# A nanobody against a RidA family protein: reading the interface one mutant at a time

The target is a RidA family protein from Vibrionaceae.

Target sequence: MIKTISPMGRYSKAKIVNGTVYLCGQFSTDLTLDVKGQSDNTFAQVDALLAECGVDKSKILSIMVHLNDIANDYAAFNEAYDAWIAGDEAPVRTCVEAKMFSEQCLVELTIIATQE

Starting nanobody, numbered straight through from its first residue: QVQLVESGGGSVQAGGSLRLSCVASGDIKYIMRLGWFRQAPGKEREGVAALEVVYGNTYYADSVKGRFTVSLDNAKNTVYLQMNSLKPEDTALYYCAAALKLEDTLLEPEEVDYWGQGTQVTVSA

A model of the two together, with the target as the first chain:
């Protein structure tokens, strides 16, 4: 049985099936911010959506990190990330460079979590 | 700074149609939402329609659902409001609006970062 969170036409904010939670791509709601600001805003969006799914960031299994400019932003992103994920169990992670829908979008996360 | 210039207002009889246009110029790369508000004499400015730049999701006031359509032509930096089945109560000054922050709802006035000057729509019985 597949549960859908917030269908939005072209996409759903989340899908839950067999105890696994899949989030839509997460990015900052404010693209005027620098990479630290966009990272912090993105983490807040993740926290809110996971809460809608009945879980929290301790339940994250996997994060795919997309950075617009990995050469210049990797260190600053990781500082914000490390502060946000602080705890006993970090998820598996991939960090790559990618073009997002806008050149002003500096960070986008693809997240899979568990209900367990 | 962002400039928003509306056009396409005018007078029409009830049941008719109008299409409003709003050309955005300036520092537009940060705009996350575009939309339309209206204000009738003696009334508060109210949101009519909004569009997300990233996903194209659209939001409408209940009073215009099924009659109005908001759309964006990215190549021309132009947002449109197609108004069909117009009623006398649609008479108002219509404003283009832009917001720098994304929300998945209709725009509220306090969220608007840039306003157009407005274009008058008059619908006669």
């Amino acid at each position: 049985m597949i549960k859908t969170i917030s269908p939005m036409g072209r996409y759903s904010k989340a899908k839950i099936v067999n105890g696994t939670v899949y989030l839509c791509g997460q990015f900052s709601t404010d693209l005027t911010l620098d990479v630290k600001g966009q990272s912090d805003n993105t983490f807040a969006q993740v926290d809110a959506l996971l809460a809608e799914c009945g879980v929290d960031k301790s339940k994250i299994l996997s994060i795919m990190v997309h950075l617009n400019d990995i050469a210049n932003d990797y260190a600053a992103f990781n500082e914000a990330y490390d502060a946000w994920i602080a705890g006993d169990e970090a998820p598996v992670r991939t960090c790559v460079e990618a073009k997002m829908f806008s050149e002003q979008c500096l960070v986008e996360l693809t997240i899979i979590a568990t209900q367990e | 700074q962002v400039q928003l210039v509306e056009s396409g207002g005018g007078s029409v009889q009830a049941g008719g149609s109008l299409r409003l246009s709003c050309v955005a110029s300036g520092d537009i790369k940060y705009i996350m939402r575009l939309g339309w508000f209206r204000q009738a004499p003696g009334k508060e400015r109210e949101g009519v329609a909004a569009l997300e730049v990233v996903y194209g999701n659209t939001y409408y006031a209940d009073s215009v659902k099924g009659r109005f359509t908001v759309s964006l032509d990215n190549a021309k930096n132009t947002v449109y409001l197609q108004m069909n089945s117009l009623k006398p109560e649609d008479t108002a000054l219509y404003y283009c609006a832009a917001a720098l922050k994304l929300e998945d709802t209709l725009l509220e006035p306090e969220e608007v970062d840039y306003w157009g000057q407005g274009t008058q729509v008059t619908v006669s019985a």

Nothing here was measured: the structures are models, and every binding effect was predicted by scoring those modelled interfaces.

## Mutant 1: Y30N and D104V

The first mutant carried two mutations. Y30, in CDR1, lay against L31, T32 and Q104 of the target. D104, in CDR3, touched the target's M8 and formed a salt bridge with its K13.

In terms of binding the target, Y30N with D104V presumably made the binder far inferior to the parent, so the parent stayed as it was. The model could not place the mutant with confidence, which leaves no new contacts to read. One likely factor is charge: valine cannot pair with K13 as aspartate does. The two mutations came together, so their shares can't be separated.

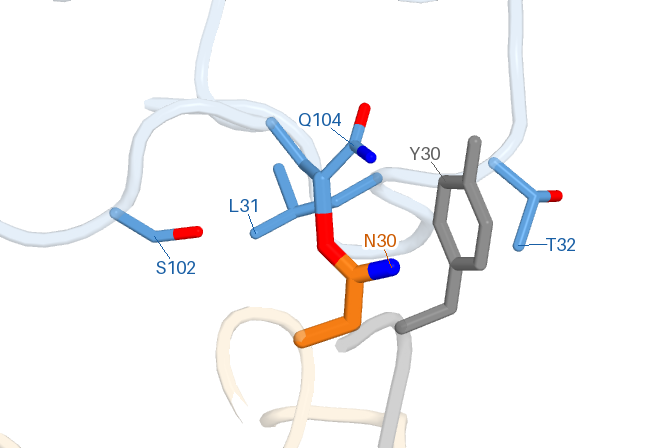
Close-up of Y30N, with the old side chain in gray, the new one in orange, and target residues L31, T32, S102 and Q104 in blue. These views use one predicted model apiece and draw its polar contacts as dashes; a bond that most other predictions lack is treated as absent in the text.

## Mutant 2: Y55Q and Y59F

Now two CDR2 positions. In the parent, Y55 rested against the target's Y11 and F27, while Y59 only grazed M8.

It seems that Y55Q plus Y59F, when placed in the parent, was inconsequential for predicted binding, and the parent was kept. Q55 still touched Y11 but let go of F27, and F59 settled more fully against M8. Elsewhere, the binder's M32 lost F101 and its V54 lost F27. Perhaps the greasier contact at M8 offset what was lost around F27, though the pair can't tell us for certain.

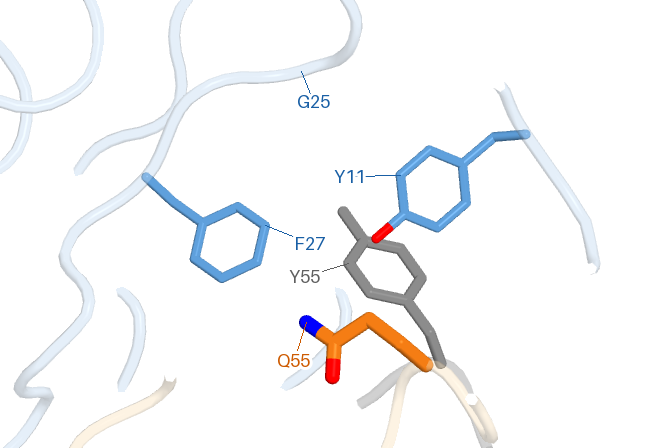
Close-up of Y55Q, with target residues Y11, G25 and F27.

## Mutant 3: K29H and L102F

K29, in CDR1, lay along the target's Q104. L102, in CDR3, sat against F27 and T29, and its backbone hydrogen-bonded to the backbone of T29.

If K29H and L102F were made together, the binder was predicted to bind the target much worse. The parent carried on unchanged. Again the model offered no trustworthy placement. Phenylalanine is bulkier than leucine and may not have fitted beside F27 and T29, but K29H could have contributed too.

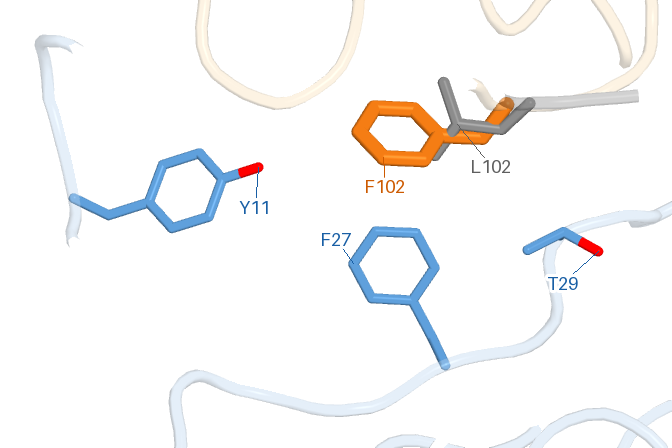
Close-up of L102F, with target residues Y11, F27 and T29.

## Mutant 4: Y55V and K101L

Back to Y55, beside the target's Y11 and F27, this time together with K101 in CDR3, which lay against D30.

Once Y55V and K101L were in the sequence, affinity was expected to be much lower, and the parent was retained. No reliable interface came out of the model. K101L removed a positive charge that had sat next to the acidic D30, a plausible cost. Y55V also took away an aromatic ring, so the blame remains shared.

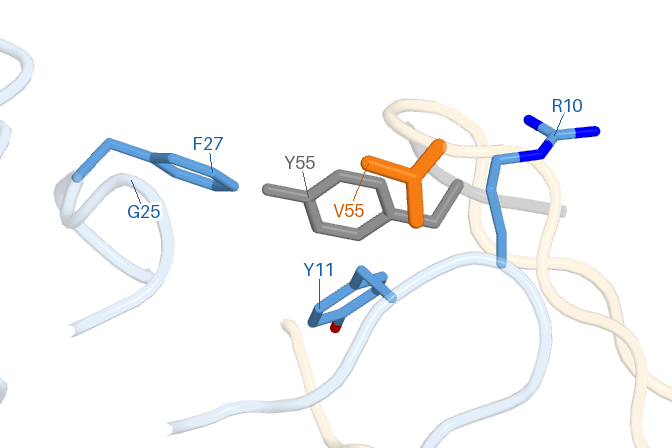
Close-up of Y55V, with target residues R10, Y11, G25 and F27.

## Mutant 5: Y30N and Y55V

This mutant combined two mutations we have already met, each now with a different partner. Y30 touched L31, T32 and Q104 of the target; Y55 touched Y11 and F27.

In terms of binding the target, Y30N with Y55V presumably left the binder far inferior to the parent, which therefore stayed in place. The modelled complex was too uncertain to show contacts. Both mutations swapped a large aromatic side chain for a small one, so lost contact surface is a reasonable inference.

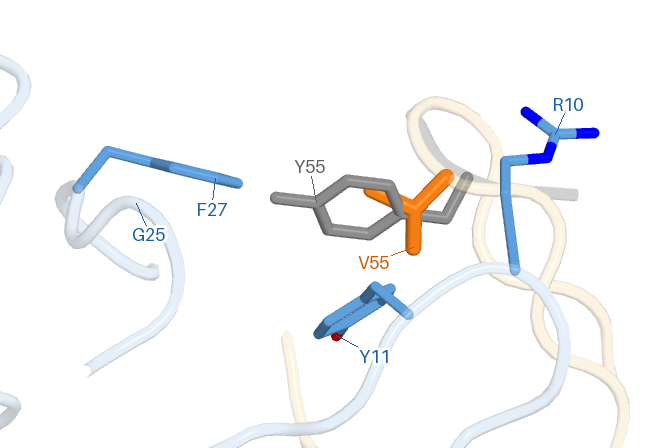
Close-up of Y55V, with target residues R10, Y11, G25 and F27.

## Mutant 6: Y30N and L100D

Y30N appeared once more, at the position facing L31, T32 and Q104. Its partner was L100D in CDR3, where the leucine made only marginal contact with the target's T29, D30 and T32.

It seems that Y30N and L100D, when placed in the parent, were strongly unfavorable to predicted binding. The parent did not change. The model gave no dependable placement here either. L100D put a negative charge near the target's own D30, where repulsion is likely, on top of whatever Y30N cost.

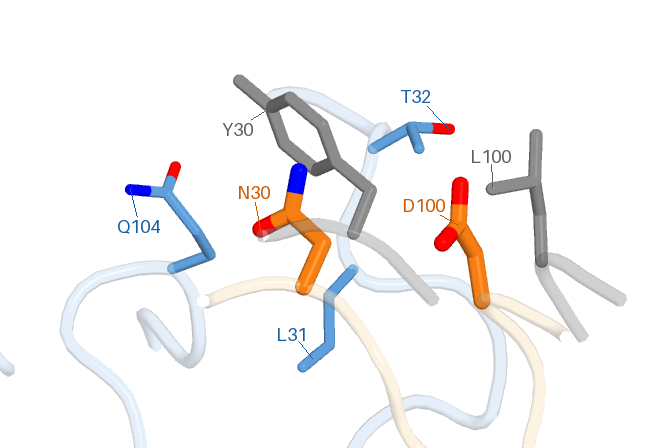
Close-up of Y30N and L100D, with target residues L31, T32 and Q104.

## Mutant 7: L34M and Y55H

L34, in CDR1, had no steady contact with the target. Y55 still sat against Y11 and F27.

If L34M and Y55H were made, the binder was predicted to bind the target better, and this mutant became the new parent. H55 kept its place against Y11 and F27 and added a hydrogen bond to Y11. M34 still touched nothing steadily, and D104 lost its contact with M8 while keeping K13. Histidine is a smaller ring that is still aromatic and polar, which may suit this spot. L34M came along with it, so its share is unknown.

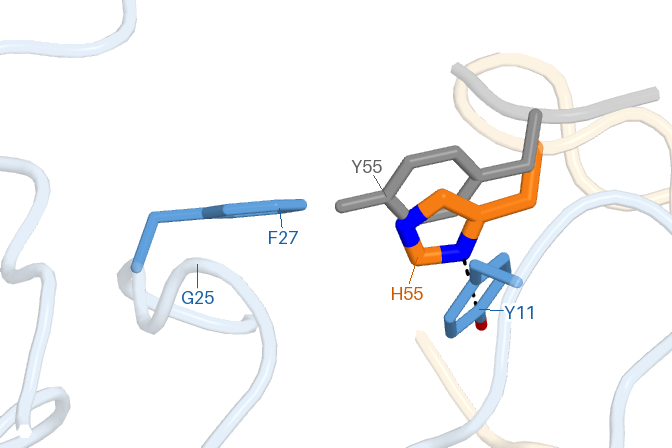
Close-up of Y55H, with target residues Y11, G25 and F27.

## Mutant 8: K29L and D104W

In the new parent, K29 lay on the target's Q104, and D104 held the salt bridge with K13.

Once K29L and D104W were in the sequence, affinity was expected to be much lower, so the parent was kept. This time the contacts could be read. W104 touched M8 and hydrogen-bonded to Y11, the backbone of L29 hydrogen-bonded to S102, and M32 gained F27. The salt bridge to K13 was gone, however, and so was K101's contact with D30. The likely lesson is that new contacts did not make up for lost charge pairing.

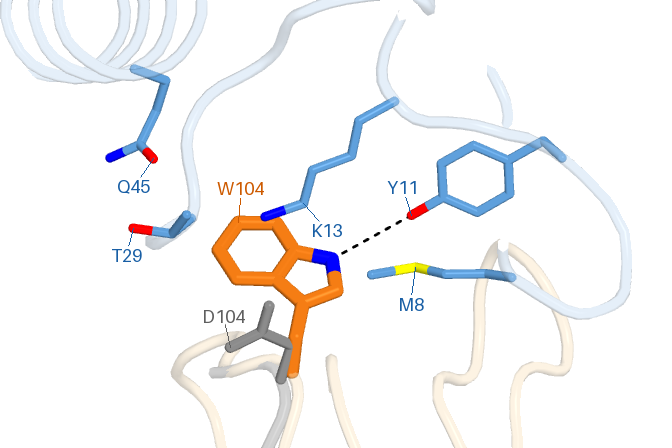
Close-up of D104W, with target residues M8, Y11, K13, T29 and Q45.

## Mutant 9: E52G and L102I

E52, in CDR2, just brushed the target's Y11. L102 touched T29 and shared the backbone-to-backbone hydrogen bond with it.

In terms of binding the target, E52G with L102I presumably made the binder far inferior to the parent, which went forward untouched. No confident interface was modelled. Isoleucine is as greasy as leucine, so polarity doesn't account for this. Its different shape might matter, or the loss of E52's side chain; the contacts don't say.

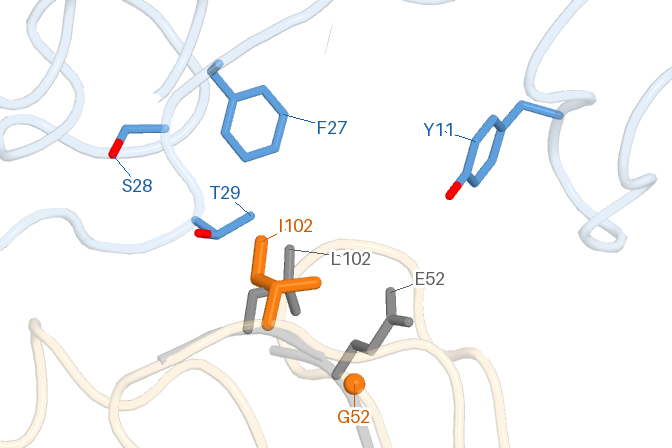
Close-up of L102I and E52G, with target residues Y11, F27, S28 and T29.

## Mutant 10: M32T and D104M

M32, in CDR1, rested against the target's L31 and F101. D104 was still paired with K13.

It seems that M32T and D104M, when placed in the parent, were strongly unfavorable to predicted binding, and the parent remained. The model again failed to settle on a placement. Methionine at 104 has no charge to offer K13, as with valine and tryptophan before it. Threonine at 32 is also smaller and more polar, so it may share the cost.

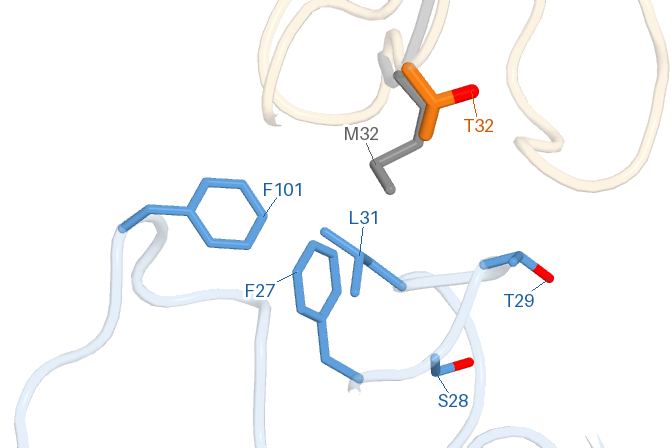
Close-up of M32T, with target residues F27, S28, T29, L31 and F101.

## Mutant 11: G56E and E103K

Here neither old residue, G56 in CDR2 nor E103 in CDR3, had any steady contact with the target.

If G56E and E103K were made, the binder was predicted to bind the target better, and the mutant became the parent. E56 formed a salt bridge with the target's R10, a sensible match of opposite charges. K103 still made no steady contact, so its contribution, if any, is not visible.

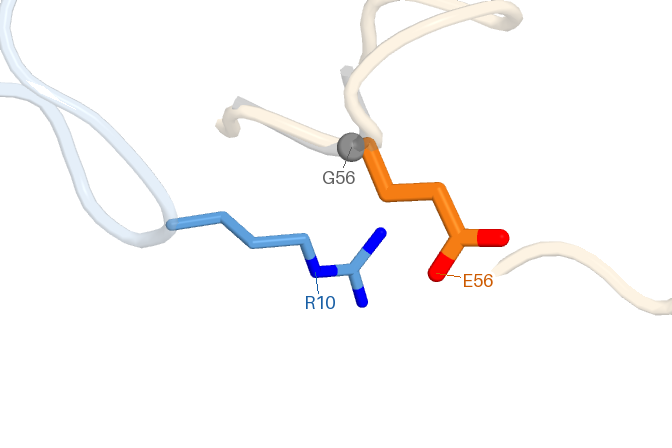
Close-up of G56E, with target residue R10.

## Mutant 12: N57T and Y59F

N57, in CDR2, touched M8 and hydrogen-bonded to Y11 of the target. Y59 only skimmed M8.

Once N57T and Y59F were in the sequence, affinity was expected to be higher, and this became the parent. T57 made only slight contact with M8 and Y11, while F59 lay properly against M8. H55 exchanged its hydrogen bond to Y11 for one from its backbone to R10, and E56 lost its salt bridge with R10. The greasy match between F59 and M8 probably helped, but it was not tested alone.

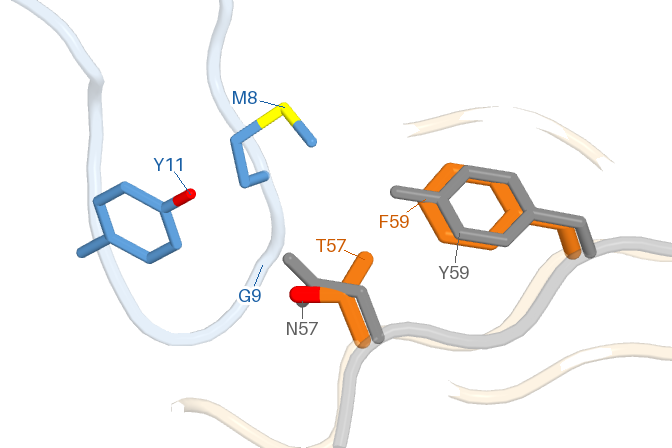
Close-up of N57T and Y59F, with target residues M8, G9 and Y11.

## Mutant 13: H55Y and T57N

This mutant put the starting residues back at two positions. H55 touched Y11 and F27, with its backbone hydrogen-bonded to R10; T57 made slight contact with M8 and Y11.

In terms of binding the target, H55Y with T57N presumably made the binder inferior to the parent, so the parent held. Y55 still reached Y11 and F27 but lost the hydrogen bond to R10. N57 touched the same residues as lightly as T57 had. The lost hydrogen bond is the clearest candidate for the cost.

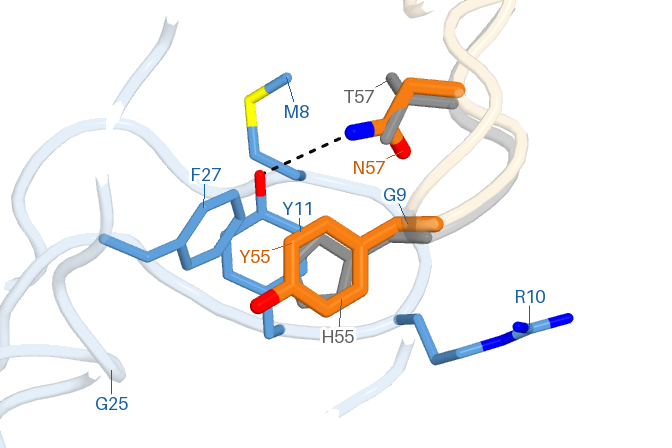
Close-up of H55Y and T57N, with target residues M8, G9, R10, Y11, G25 and F27.

## Mutant 14: Y30Q and T57Y

Y30 still covered L31, T32 and Q104, and T57 still touched M8 and Y11 lightly.

It seems that Y30Q and T57Y, when placed in the parent, were unfavorable to predicted binding, and the parent was kept. Q30 held T32 and Q104 but lost L31. Y57 reached M8 and G9, while F59 lost M8 and H55 lost F27. K29's backbone gained a hydrogen bond to S102, and M32 gained T29. Probably the bulky Y57 displaced its neighbors, adding to the loss at L31.

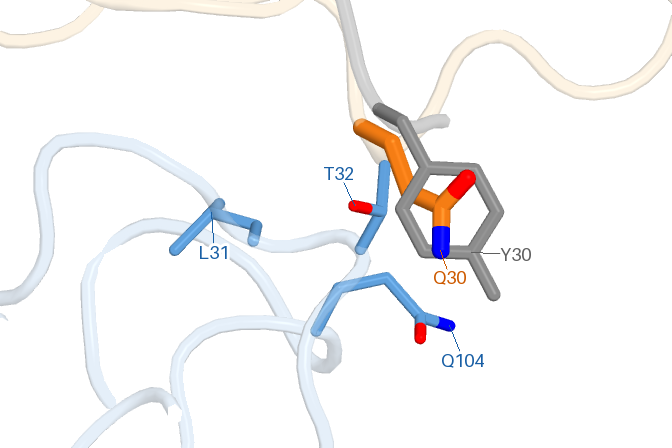
Close-up of Y30Q, with target residues L31, T32 and Q104.

## Mutant 15: H55R and T57G

Last, positions 55 and 57 again, with the same parent contacts: H55 on Y11 and F27 plus its backbone bond to R10, and T57 lightly on M8 and Y11.

If H55R and T57G were made, the binder was predicted to bind the target much worse, and the parent stood. Yet R55 kept Y11 and F27 and hydrogen-bonded to Y11, and E52 also hydrogen-bonded to Y11. M32 gained F27 and T29 but lost F101. G57 touched what T57 had. A positive charge brought near the target's R10 may explain part of it; the contact list alone does not.

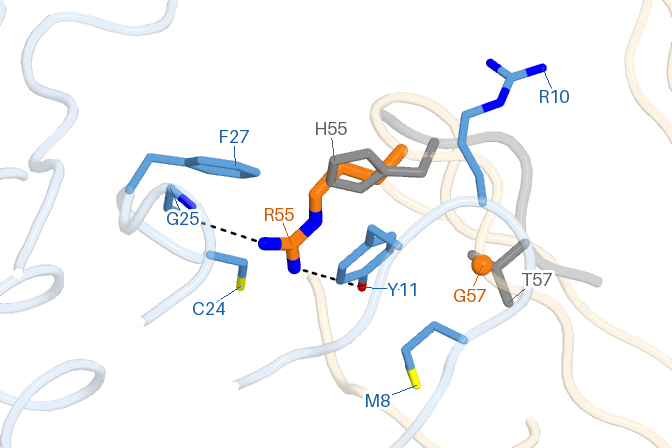
Close-up of H55R and T57G, with target residues M8, R10, Y11, C24, G25 and F27.

## The final design

The best design overall was mutant 12, which carried L34M, Y55H, G56E, N57T, Y59F and E103K. It was predicted to bind far better than the starting nanobody.

Final nanobody: QVQLVESGGGSVQAGGSLRLSCVASGDIKYIMRMGWFRQAPGKEREGVAALEVVHETTFYADSVKGRFTVSLDNAKNTVYLQMNSLKPEDTALYYCAAALKLKDTLLEPEEVDYWGQGTQVTVSA

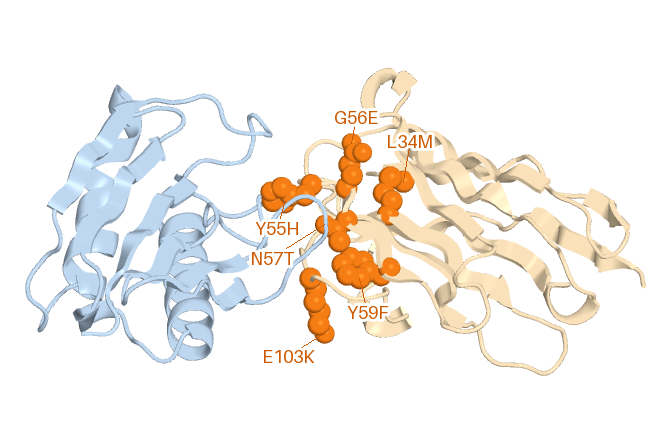
The whole final complex, with the target in pale blue, the binder in pale orange, and the side chains that differ from the start as orange spheres.

## What this target wants from a binder

The predictions favor an acidic residue at 104, facing the target's K13: valine, tryptophan and methionine all came out far worse, though always with a partner mutation. They favor a large aromatic at 30, over L31, T32 and Q104; asparagine fared badly with three different partners, and glutamine also lost ground.

At 55, beside Y11 and F27, histidine looks best. Tyrosine and glutamine were workable in the starting design, while valine and arginine are best avoided. At 59, phenylalanine suits M8. At 57, a small residue such as threonine seems safer than tyrosine, which coincided with lost contacts nearby.

Keep leucine at 102, against F27 and T29, and a positive charge at 101, near D30. Keep K29 by Q104 and M32 by L31 and F101 as well, though the evidence for all four comes from paired mutations. V54, against F27 and F101, was never varied. An acidic residue at 56 may help near R10, but its salt bridge did not persist in the final model. Avoid adding negative charge near D30 or positive charge near R10.